# Designing a minibinder against TcpC

The target is the conjugative transposon protein TcpC from Robinsoniella sp. RHS.

Target sequence: MEYALKADQPDASTMVTDETSSKEIYSFLETFFKFMATGTTEELRYYTKSEVESLKGIYEFIRLDNVAIYQEKEGYQVFTDVWMQDVSTKAEILMQTSVTLVREQDRYVVSEINYGNGGIK

Starting binder sequence: MSRFTARMTAIHDFLEELNRELPGKDTLRKRLRVDGFTIPFTIRAPRDERSERLFERLLRRLRRRLAAIRRRRR

Folding the sequences together gives this model.
């Protein structure tokens, strides 16, 4: 019987600590979540292979916290706390998020993203 | 509508309803965990049984809606 924890923790040895790569990935994710919150769905499709629609300004992006980046064979696995604000009520929402990034030529593309429960598509 | 967008819309509707429907001036801090989201927010409601029942009713509705979204095949 598999013990209850289903989330695989990446090996700490694969953690990205290089400042240049970390800053690039952080900046890309900020842009991505800003477009998710207030951009257009067409703008989002440029950055992702996943099925995501814009929230059309119902929420605003606040910040990323606790960004952890792990190297994989063909990209990265990123864990982060994404903060959004519901514009009309000013309530803040924390989304514990995992993002799979691939590098396509000169840019990053989101190939998979999971919110909250980690396994909900 | 994607599952993510549907979930965010459900939370938005809940937050708007909560903000609209709770009567009172008292400040309560809440830390709500729903469907893997954490929502640390402040409710303006009296500390009484009526407000508690309304909050629970709205929360039950949100959870039911989120569960229905989770059951979608996409």
């Amino acid at each position: 019987m598999e013990y209850a924890l289903k989330a695989d923790q990446p090996d700490a040895s694969t953690m990205v600590t290089d400042e240049t790569s970390s800053k690039e990935i952080y900046s890309f994710l900020e842009t991505f979540f800003k477009f998710m919150a207030t951009g257009t769905t067409e703008e989002l499709r440029y950055y992702t292979k996943s099925e995501v629609e814009s929230l059309k300004g119902i929420y605003e992006f606040i910040r990323l916290d606790n960004v952890a980046i792990y190297q994989e064979k063909e990209g990265y696995q990123v864990f982060t706390d994404v903060w959004m604000q519901d514009v009309s009520t000013k309530a803040e929402i924390l989304m514990q998020t995992s993002v799979t990034l691939v590098r396509e030529q000169d840019r990053y593309v989101v190939s998979e993203i999971n919110y909250g429960n980690g396994g909900i598509k | 509508m994607s599952r993510f967008t549907a979930r965010m819309t459900a939370i938005h509707d809940f937050l708007e309803e909560l903000n609209r429907e709770l009567p009172g001036k008292d400040t309560l801090r809440k830390r709500l965990r729903v469907d893997g989201f954490t929502i640390p927010f402040t409710i303006r409601a009296p500390r009484d049984e009526r407000s508690e029942r309304l909050f629970e009713r709205l929360l039950r509705r949100l959870r039911r809606r989120l569960a229905a979204i989770r059951r979608r095949r996409r």

Every structure and every change in binding described here is a computed prediction, not a measurement.

## The first helix and its surroundings

What happens when the first step changes binder threonine 5 to valine?

Prediction: Binding is about the same, so the starting design remains the current lead. In the first helix, Thr5 grazes target Glu53 and Leu55, while the similarly sized valine rests against Glu53. The threonine hydroxyl appears dispensable.

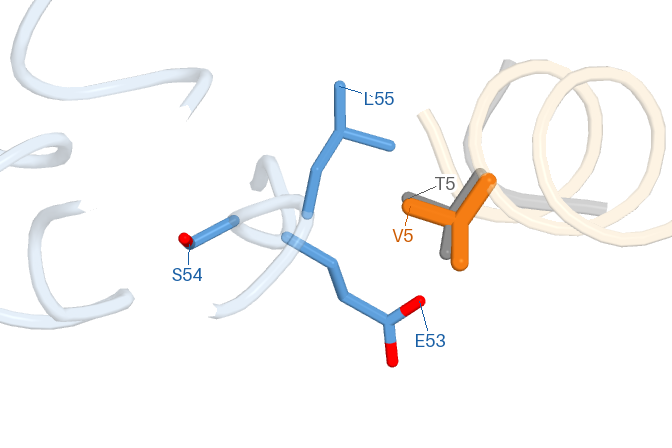
Threonine 5 to valine beside target Glu53 and Leu55, with the old side chain gray, the new one orange and target residues blue. Throughout, dashed lines are the polar contacts of just the one model drawn; only those that persist from model to model count as bonds in the text.

What follows from changing binder phenylalanine 4 to leucine, glutamate 16 to proline and arginine 70 to lysine?

Prediction: Binding weakens. Leu4 keeps most of the ring's hydrophobic partners, trading target Leu55 for Ile113. Pro16 loses a hydrogen bond to target Ser88 and may distort the first helix, while Lys70, in the second, lets go of target Ile120. Any of these could contribute.

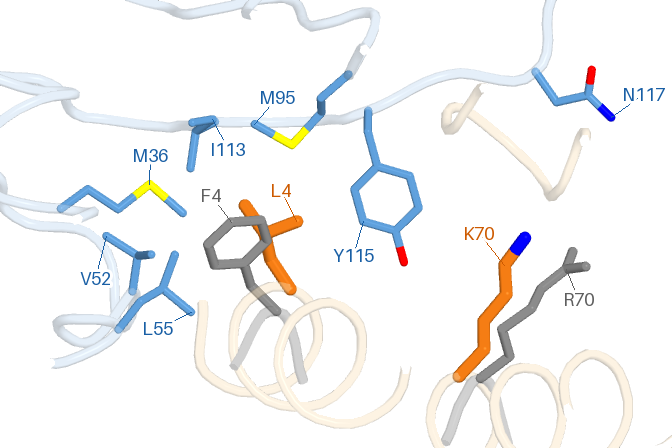
Phenylalanine 4 to leucine and arginine 70 to lysine, with target Met36, Met95 and Tyr115.

How does the binder respond to changing methionine 8 to lysine?

Prediction: Binding is far weaker. Met8 lies against target Leu55, Tyr59 and Met95, whereas the mutant cannot be placed reliably on the target. Burying a charge in this hydrophobic patch is probably costly.

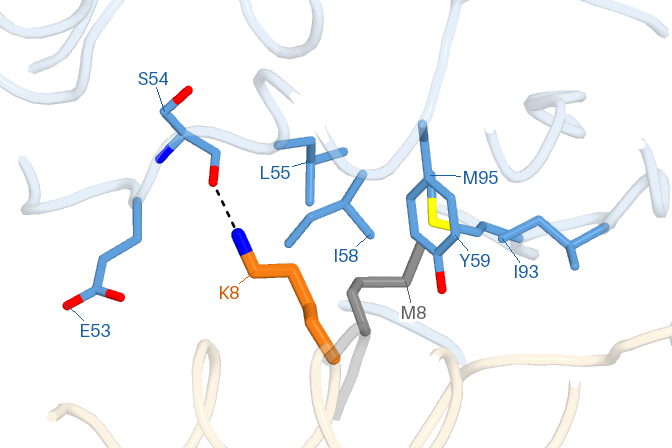
Methionine 8 to lysine near target Leu55, Tyr59 and Met95.

What about changing binder leucine 15 to methionine and glycine 36 to alanine?

Prediction: The pair weakens binding. Leu15, in the first helix, touches target Asp86, Thr89 and Ala91; methionine leaves Thr89 and reaches Tyr59 and Ile93. Ala36, in a loop, only brushes target Gln96. With both gains and losses, the contacts give no clear explanation.

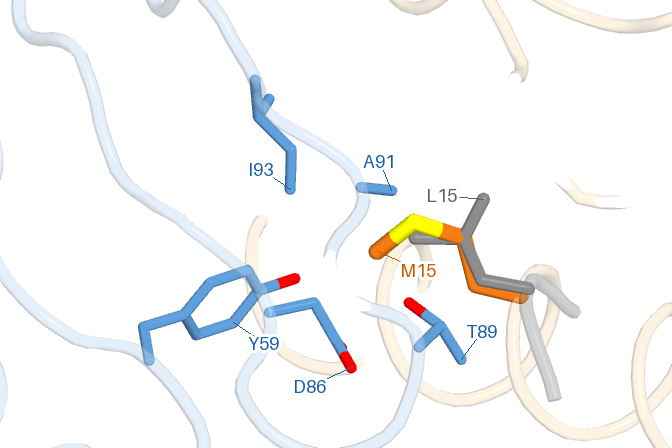
Leucine 15 to methionine among target Tyr59, Asp86, Ala91 and Ile93.

What if the binder's mutations are leucine 15 to arginine and aspartate 35 to glutamine?

Prediction: Much weaker binding results. Arg15 stays against target Thr89 and Ala91 but loses Asp86, despite their opposite charges. Binder position 35 hardly meets the target either way, making the arginine the likelier cause.

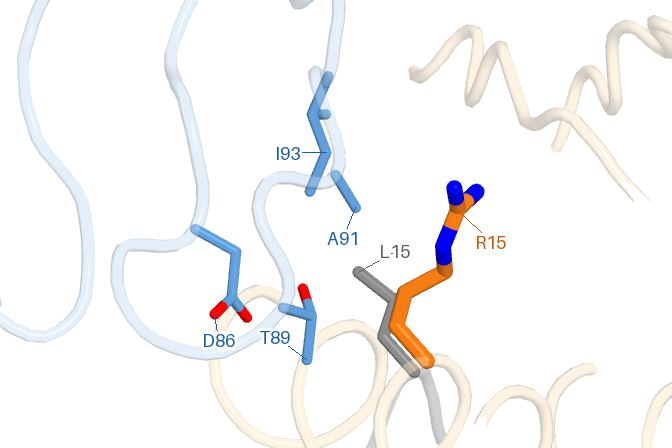
Leucine 15 to arginine near target Asp86, Thr89 and Ala91.

How does the binder fare with serine 2 to arginine, phenylalanine 4 to leucine and leucine 15 to lysine?

Prediction: It binds far more weakly. Ser2 originally makes a backbone hydrogen bond to target Glu53, and Phe4 and Leu15 supply nonpolar packing. The mutant has no dependable bound arrangement, so its contacts cannot be compared.

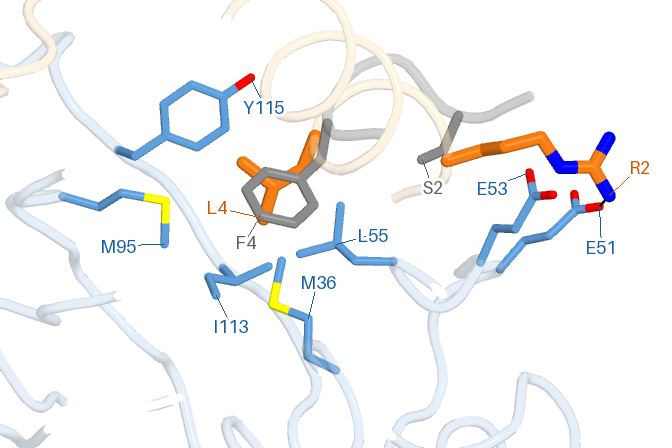
Serine 2 to arginine and phenylalanine 4 to leucine, with target Glu53, Leu55 and Met95.

What comes of changing binder threonine 5 to isoleucine, leucine 15 to asparagine and glutamate 16 to glutamine?

Prediction: This step gives weaker binding. Ile5 settles against target Glu53 and Leu55, and Gln16 preserves the hydrogen bond to target Ser88. The polar Asn15 no longer rests on target Asp86, and losing leucine's hydrophobic surface may outweigh the gains.

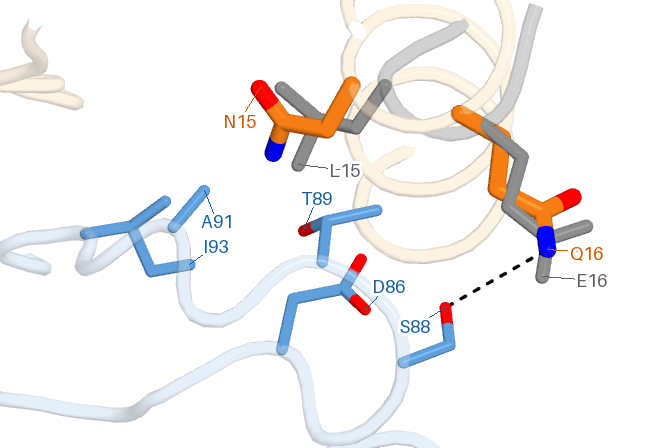
Leucine 15 to asparagine and glutamate 16 to glutamine, with target Asp86, Ser88 and Thr89.

## The target surface from Tyr115 to Asp86

What is the effect of changing binder phenylalanine 4 to tyrosine and phenylalanine 37 to isoleucine?

Prediction: Binding holds roughly level, and neither mutation is kept. Tyr4 newly reaches target Phe33, Ile113 and Asn114 and hydrogen bonds to Thr97. On the binder's second strand, the smaller Ile37 loses target Ile93, so the effects may cancel.

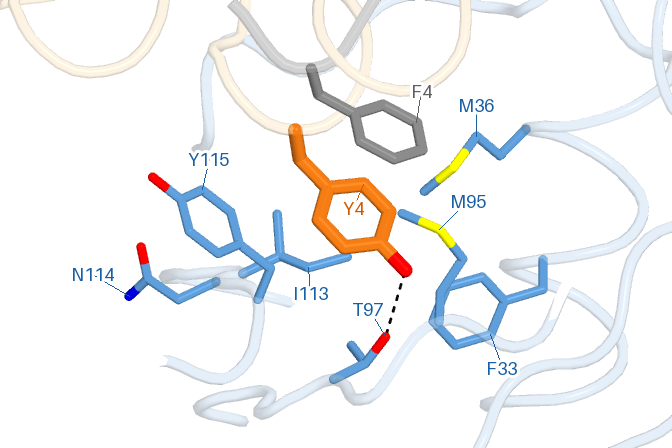
Phenylalanine 4 to tyrosine among target Phe33, Thr97 and Tyr115.

And if binder phenylalanine 4 to tyrosine comes with arginine 7 to isoleucine and isoleucine 39 to asparagine?

Prediction: There is little change in binding, and the current lead stays. Tyr4 again bonds to target Thr97, and Ile7 exchanges target Ile120 for Met95 and Tyr115. The binder shifts, however, and its residues 37 and 39 both leave target Ile93, perhaps offsetting the helix's gains.

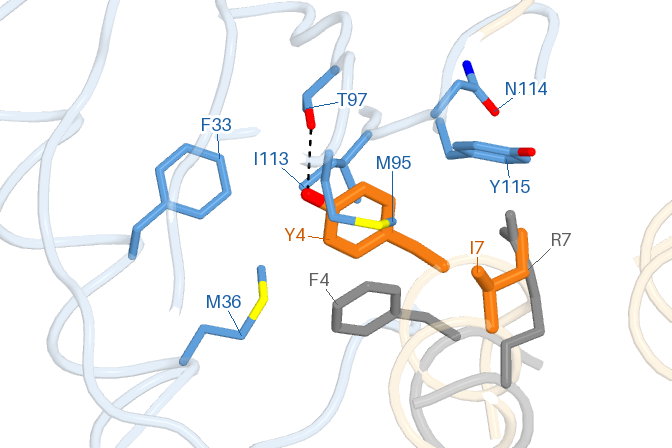
Phenylalanine 4 to tyrosine and arginine 7 to isoleucine, with target Met95, Thr97 and Tyr115.

What does binder leucine 15 to isoleucine do alone?

Prediction: It makes binding weaker. Isoleucine keeps target Thr89 and Ala91 but swaps Asp86 for Ile93. The two side chains match in size and are both hydrophobic, so this site seems sensitive to where the chain branches.

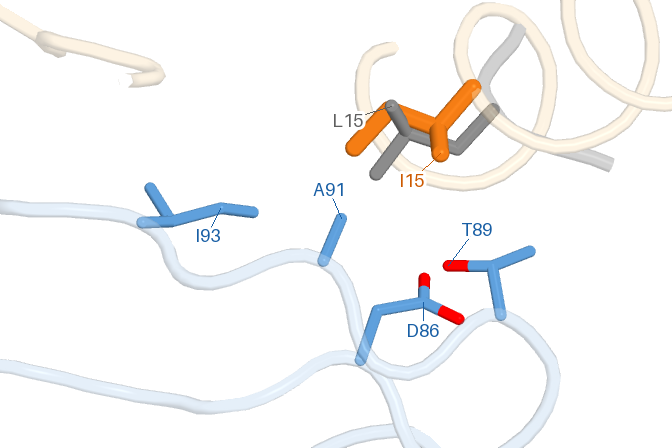
Leucine 15 to isoleucine beside target Asp86, Thr89, Ala91 and Ile93.

How do binder arginine 7 to glycine, histidine 12 to lysine and aspartate 35 to leucine act together?

Prediction: Binding weakens sharply. His12 lies against target Ile58 and Tyr59 and hydrogen bonds to Asp86; lysine loses that bond and the packing on Tyr59. Gly7 gives up target Ile120 and may loosen the helix, Leu35 makes only glancing contact, and the binder moves on the target.

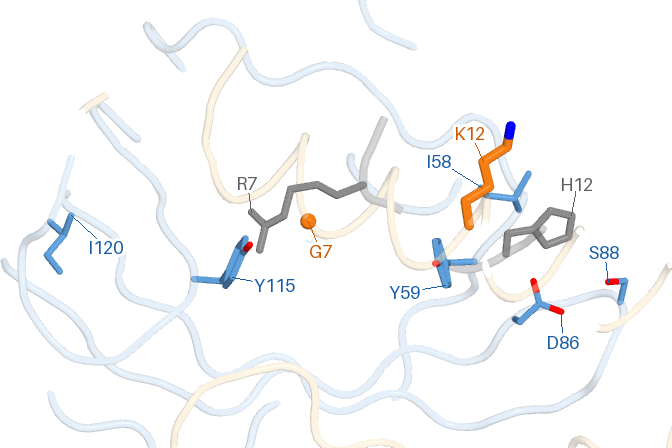
Histidine 12 to lysine and arginine 7 to glycine, with target Tyr59, Asp86 and Ile120.

What happens with binder phenylalanine 4 to isoleucine and leucine 15 to arginine?

Prediction: Binding becomes far weaker. The mutations remove the ring lying against target Met36, Leu55, Met95 and Tyr115 and put a charge where leucine meets target Ala91. Both may hurt, but the mutant's placement is too uncertain to tell.

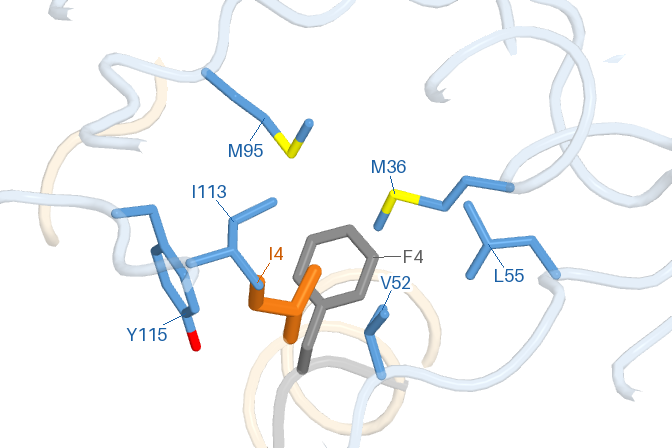
Phenylalanine 4 to isoleucine near target Met36, Met95 and Tyr115.

## The binder's second strand and nearby helices

What results from changing binder glutamate 16 to leucine, phenylalanine 37 to glycine and proline 40 to valine?

Prediction: Binding is stronger, and all three mutations enter the current lead. Val40 retains the contact with target Trp83 and adds a backbone hydrogen bond with Glu92. Unlike proline, valine has a backbone NH and suits a strand. Better strand pairing may outweigh losing the bond to target Ser88 and the ring's contacts with target Ile93, Met95 and Tyr115, though no mutation is tested alone.

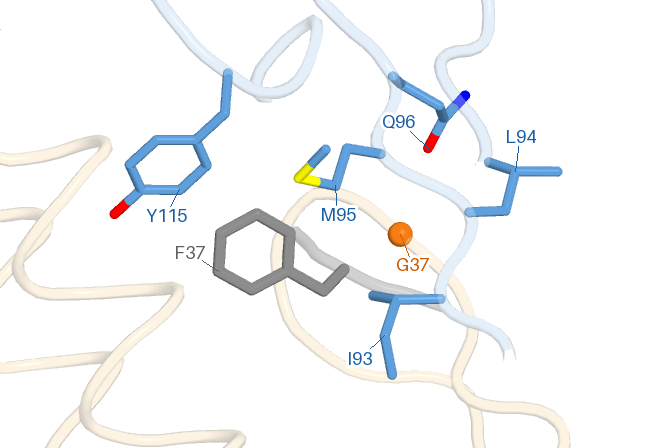
Phenylalanine 37 to glycine near target Ile93, Met95 and Tyr115.

What about binder isoleucine 11 to valine, glycine 36 to leucine and phenylalanine 41 to lysine?

Prediction: Binding is much weaker than in the current lead. The shorter Val11 leaves target Ile93, Leu36 loses a backbone hydrogen bond with target Gln96, and Lys41 leaves target Ala91. The binder shifts and its Thr38 no longer pairs with target Leu94, suggesting a loosened strand.

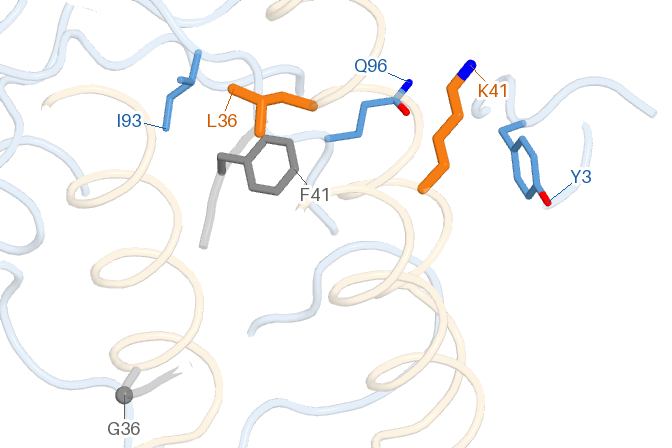
Glycine 36 to leucine and phenylalanine 41 to lysine near target Ile93 and Gln96, with the old binder laid onto the new pose.

What follows from binder aspartate 35 to leucine and isoleucine 69 to phenylalanine?

Prediction: This step weakens binding. Both positions, in the loop and second helix respectively, only graze target Tyr115 before and after. Binder Arg74 loses a salt bridge with target Glu51, so the cause may be indirect.

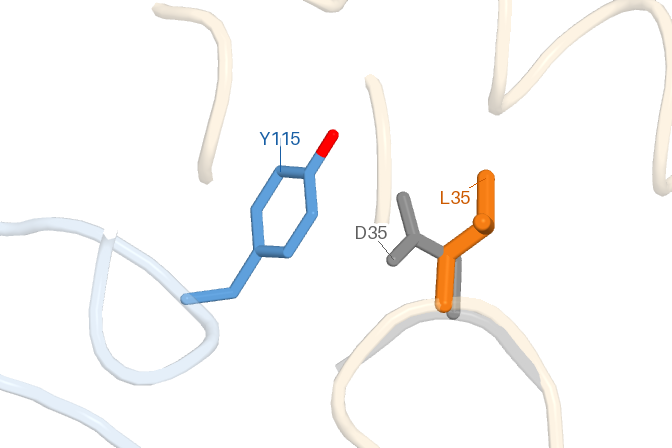
Aspartate 35 to leucine beside target Tyr115.

How does the binder respond to histidine 12 to phenylalanine and arginine 70 to lysine?

Prediction: It binds far more weakly. Phe12 meets target Leu55, Tyr59 and Ile93 but loses the hydrogen bonds to Asp86 and Tyr59. Lys70 gives up only faint contacts, so those missing bonds are the likelier cause.

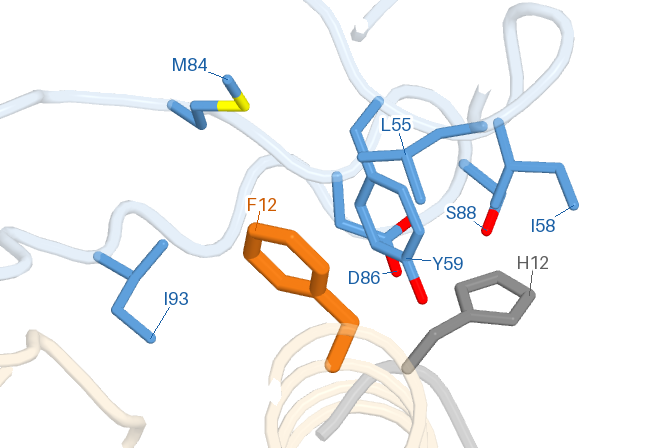
Histidine 12 to phenylalanine among target Leu55, Tyr59, Asp86 and Ile93.

What does binder threonine 42 to valine do alone?

Prediction: It strengthens binding and joins the current lead. Thr42 has no lasting contact, whereas Val42 rests on target Trp83 and pairs with the backbone of Glu92. Binder Thr38 takes over from Gly36 in bonding to target Gln96. The strand thus slides by two residues, perhaps because nonpolar valine suits the tryptophan ring.

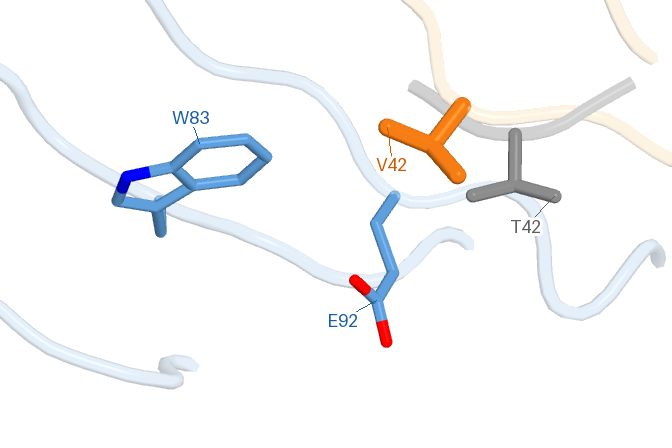
Threonine 42 to valine beside target Trp83 and Glu92, with the old binder laid onto the new pose.

What comes of binder arginine 7 to methionine and methionine 8 to tryptophan?

Prediction: Binding grows stronger, and both mutations are carried forward. Met7, like the arginine, lies against target Tyr115. Trp8 keeps target Leu55, Tyr59 and Met95 and adds Met84 and Ile93, while binder Phe4 gains target Phe33, Met95 and Thr97. The large tryptophan ring plausibly fills the hydrophobic patch better, though either mutation could contribute.

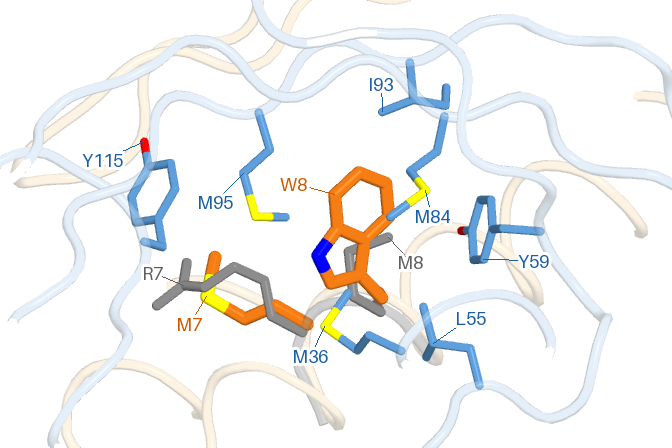
Arginine 7 to methionine and methionine 8 to tryptophan, with target Tyr59, Met84, Ile93 and Tyr115.

What is the effect of binder glycine 36 to isoleucine?

Prediction: Far weaker binding follows. Ile36 leans on target Tyr115 but loses glycine's backbone hydrogen bond with target Asn117, and binder Val34 and Gly37 lose theirs to Tyr115. The loop probably needs a shape that glycine adopts more easily.

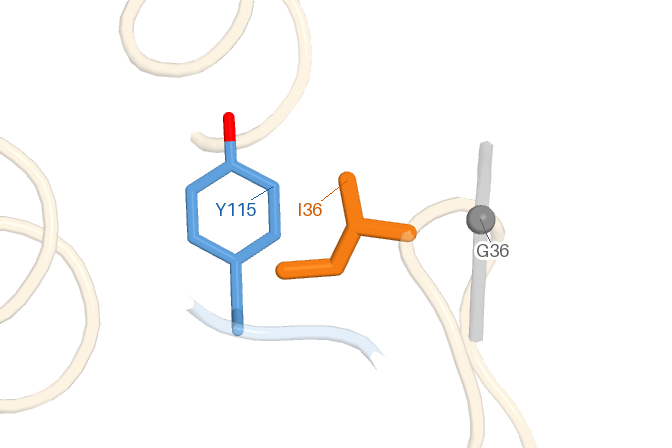
Glycine 36 to isoleucine beside target Tyr115, with the old binder laid onto the new pose.

## The whole interface

The best design carries Met7, Trp8, Leu16, Gly37, Val40 and Val42. Its interface is modelled with confidence, and its predicted binding is far stronger than at the start.

Final binder sequence: MSRFTAMWTAIHDFLLELNRELPGKDTLRKRLRVDGGTIVFVIRAPRDERSERLFERLLRRLRRRLAAIRRRRR

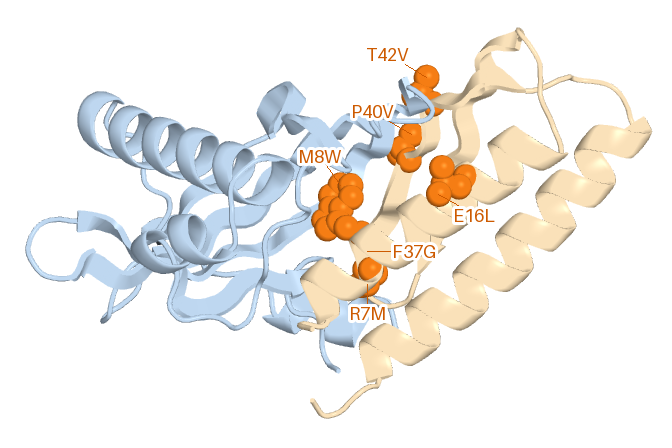
The final complex, with the target pale blue, the binder pale orange and side chains that differ from the start as orange spheres.

On the binder's first helix, the predictions favor an aromatic ring at position 4 against target Met36, Met95 and Tyr115, and a large hydrophobic side chain at 8 against target Leu55, Tyr59 and Ile93. They favor histidine at 12, bonding to target Asp86, and leucine at 15 beside target Ala91.

Alongside the helix, they favor a binder strand whose positions 38, 40 and 42 pair with target Gln96, Leu94 and Glu92, with valines at 40 and 42 and glycine at 36 in the preceding loop. They argue against positive charge at 8 or 15, reshaping Leu15, giving up the hydrogen bonds of His12, and adding bulk at 36.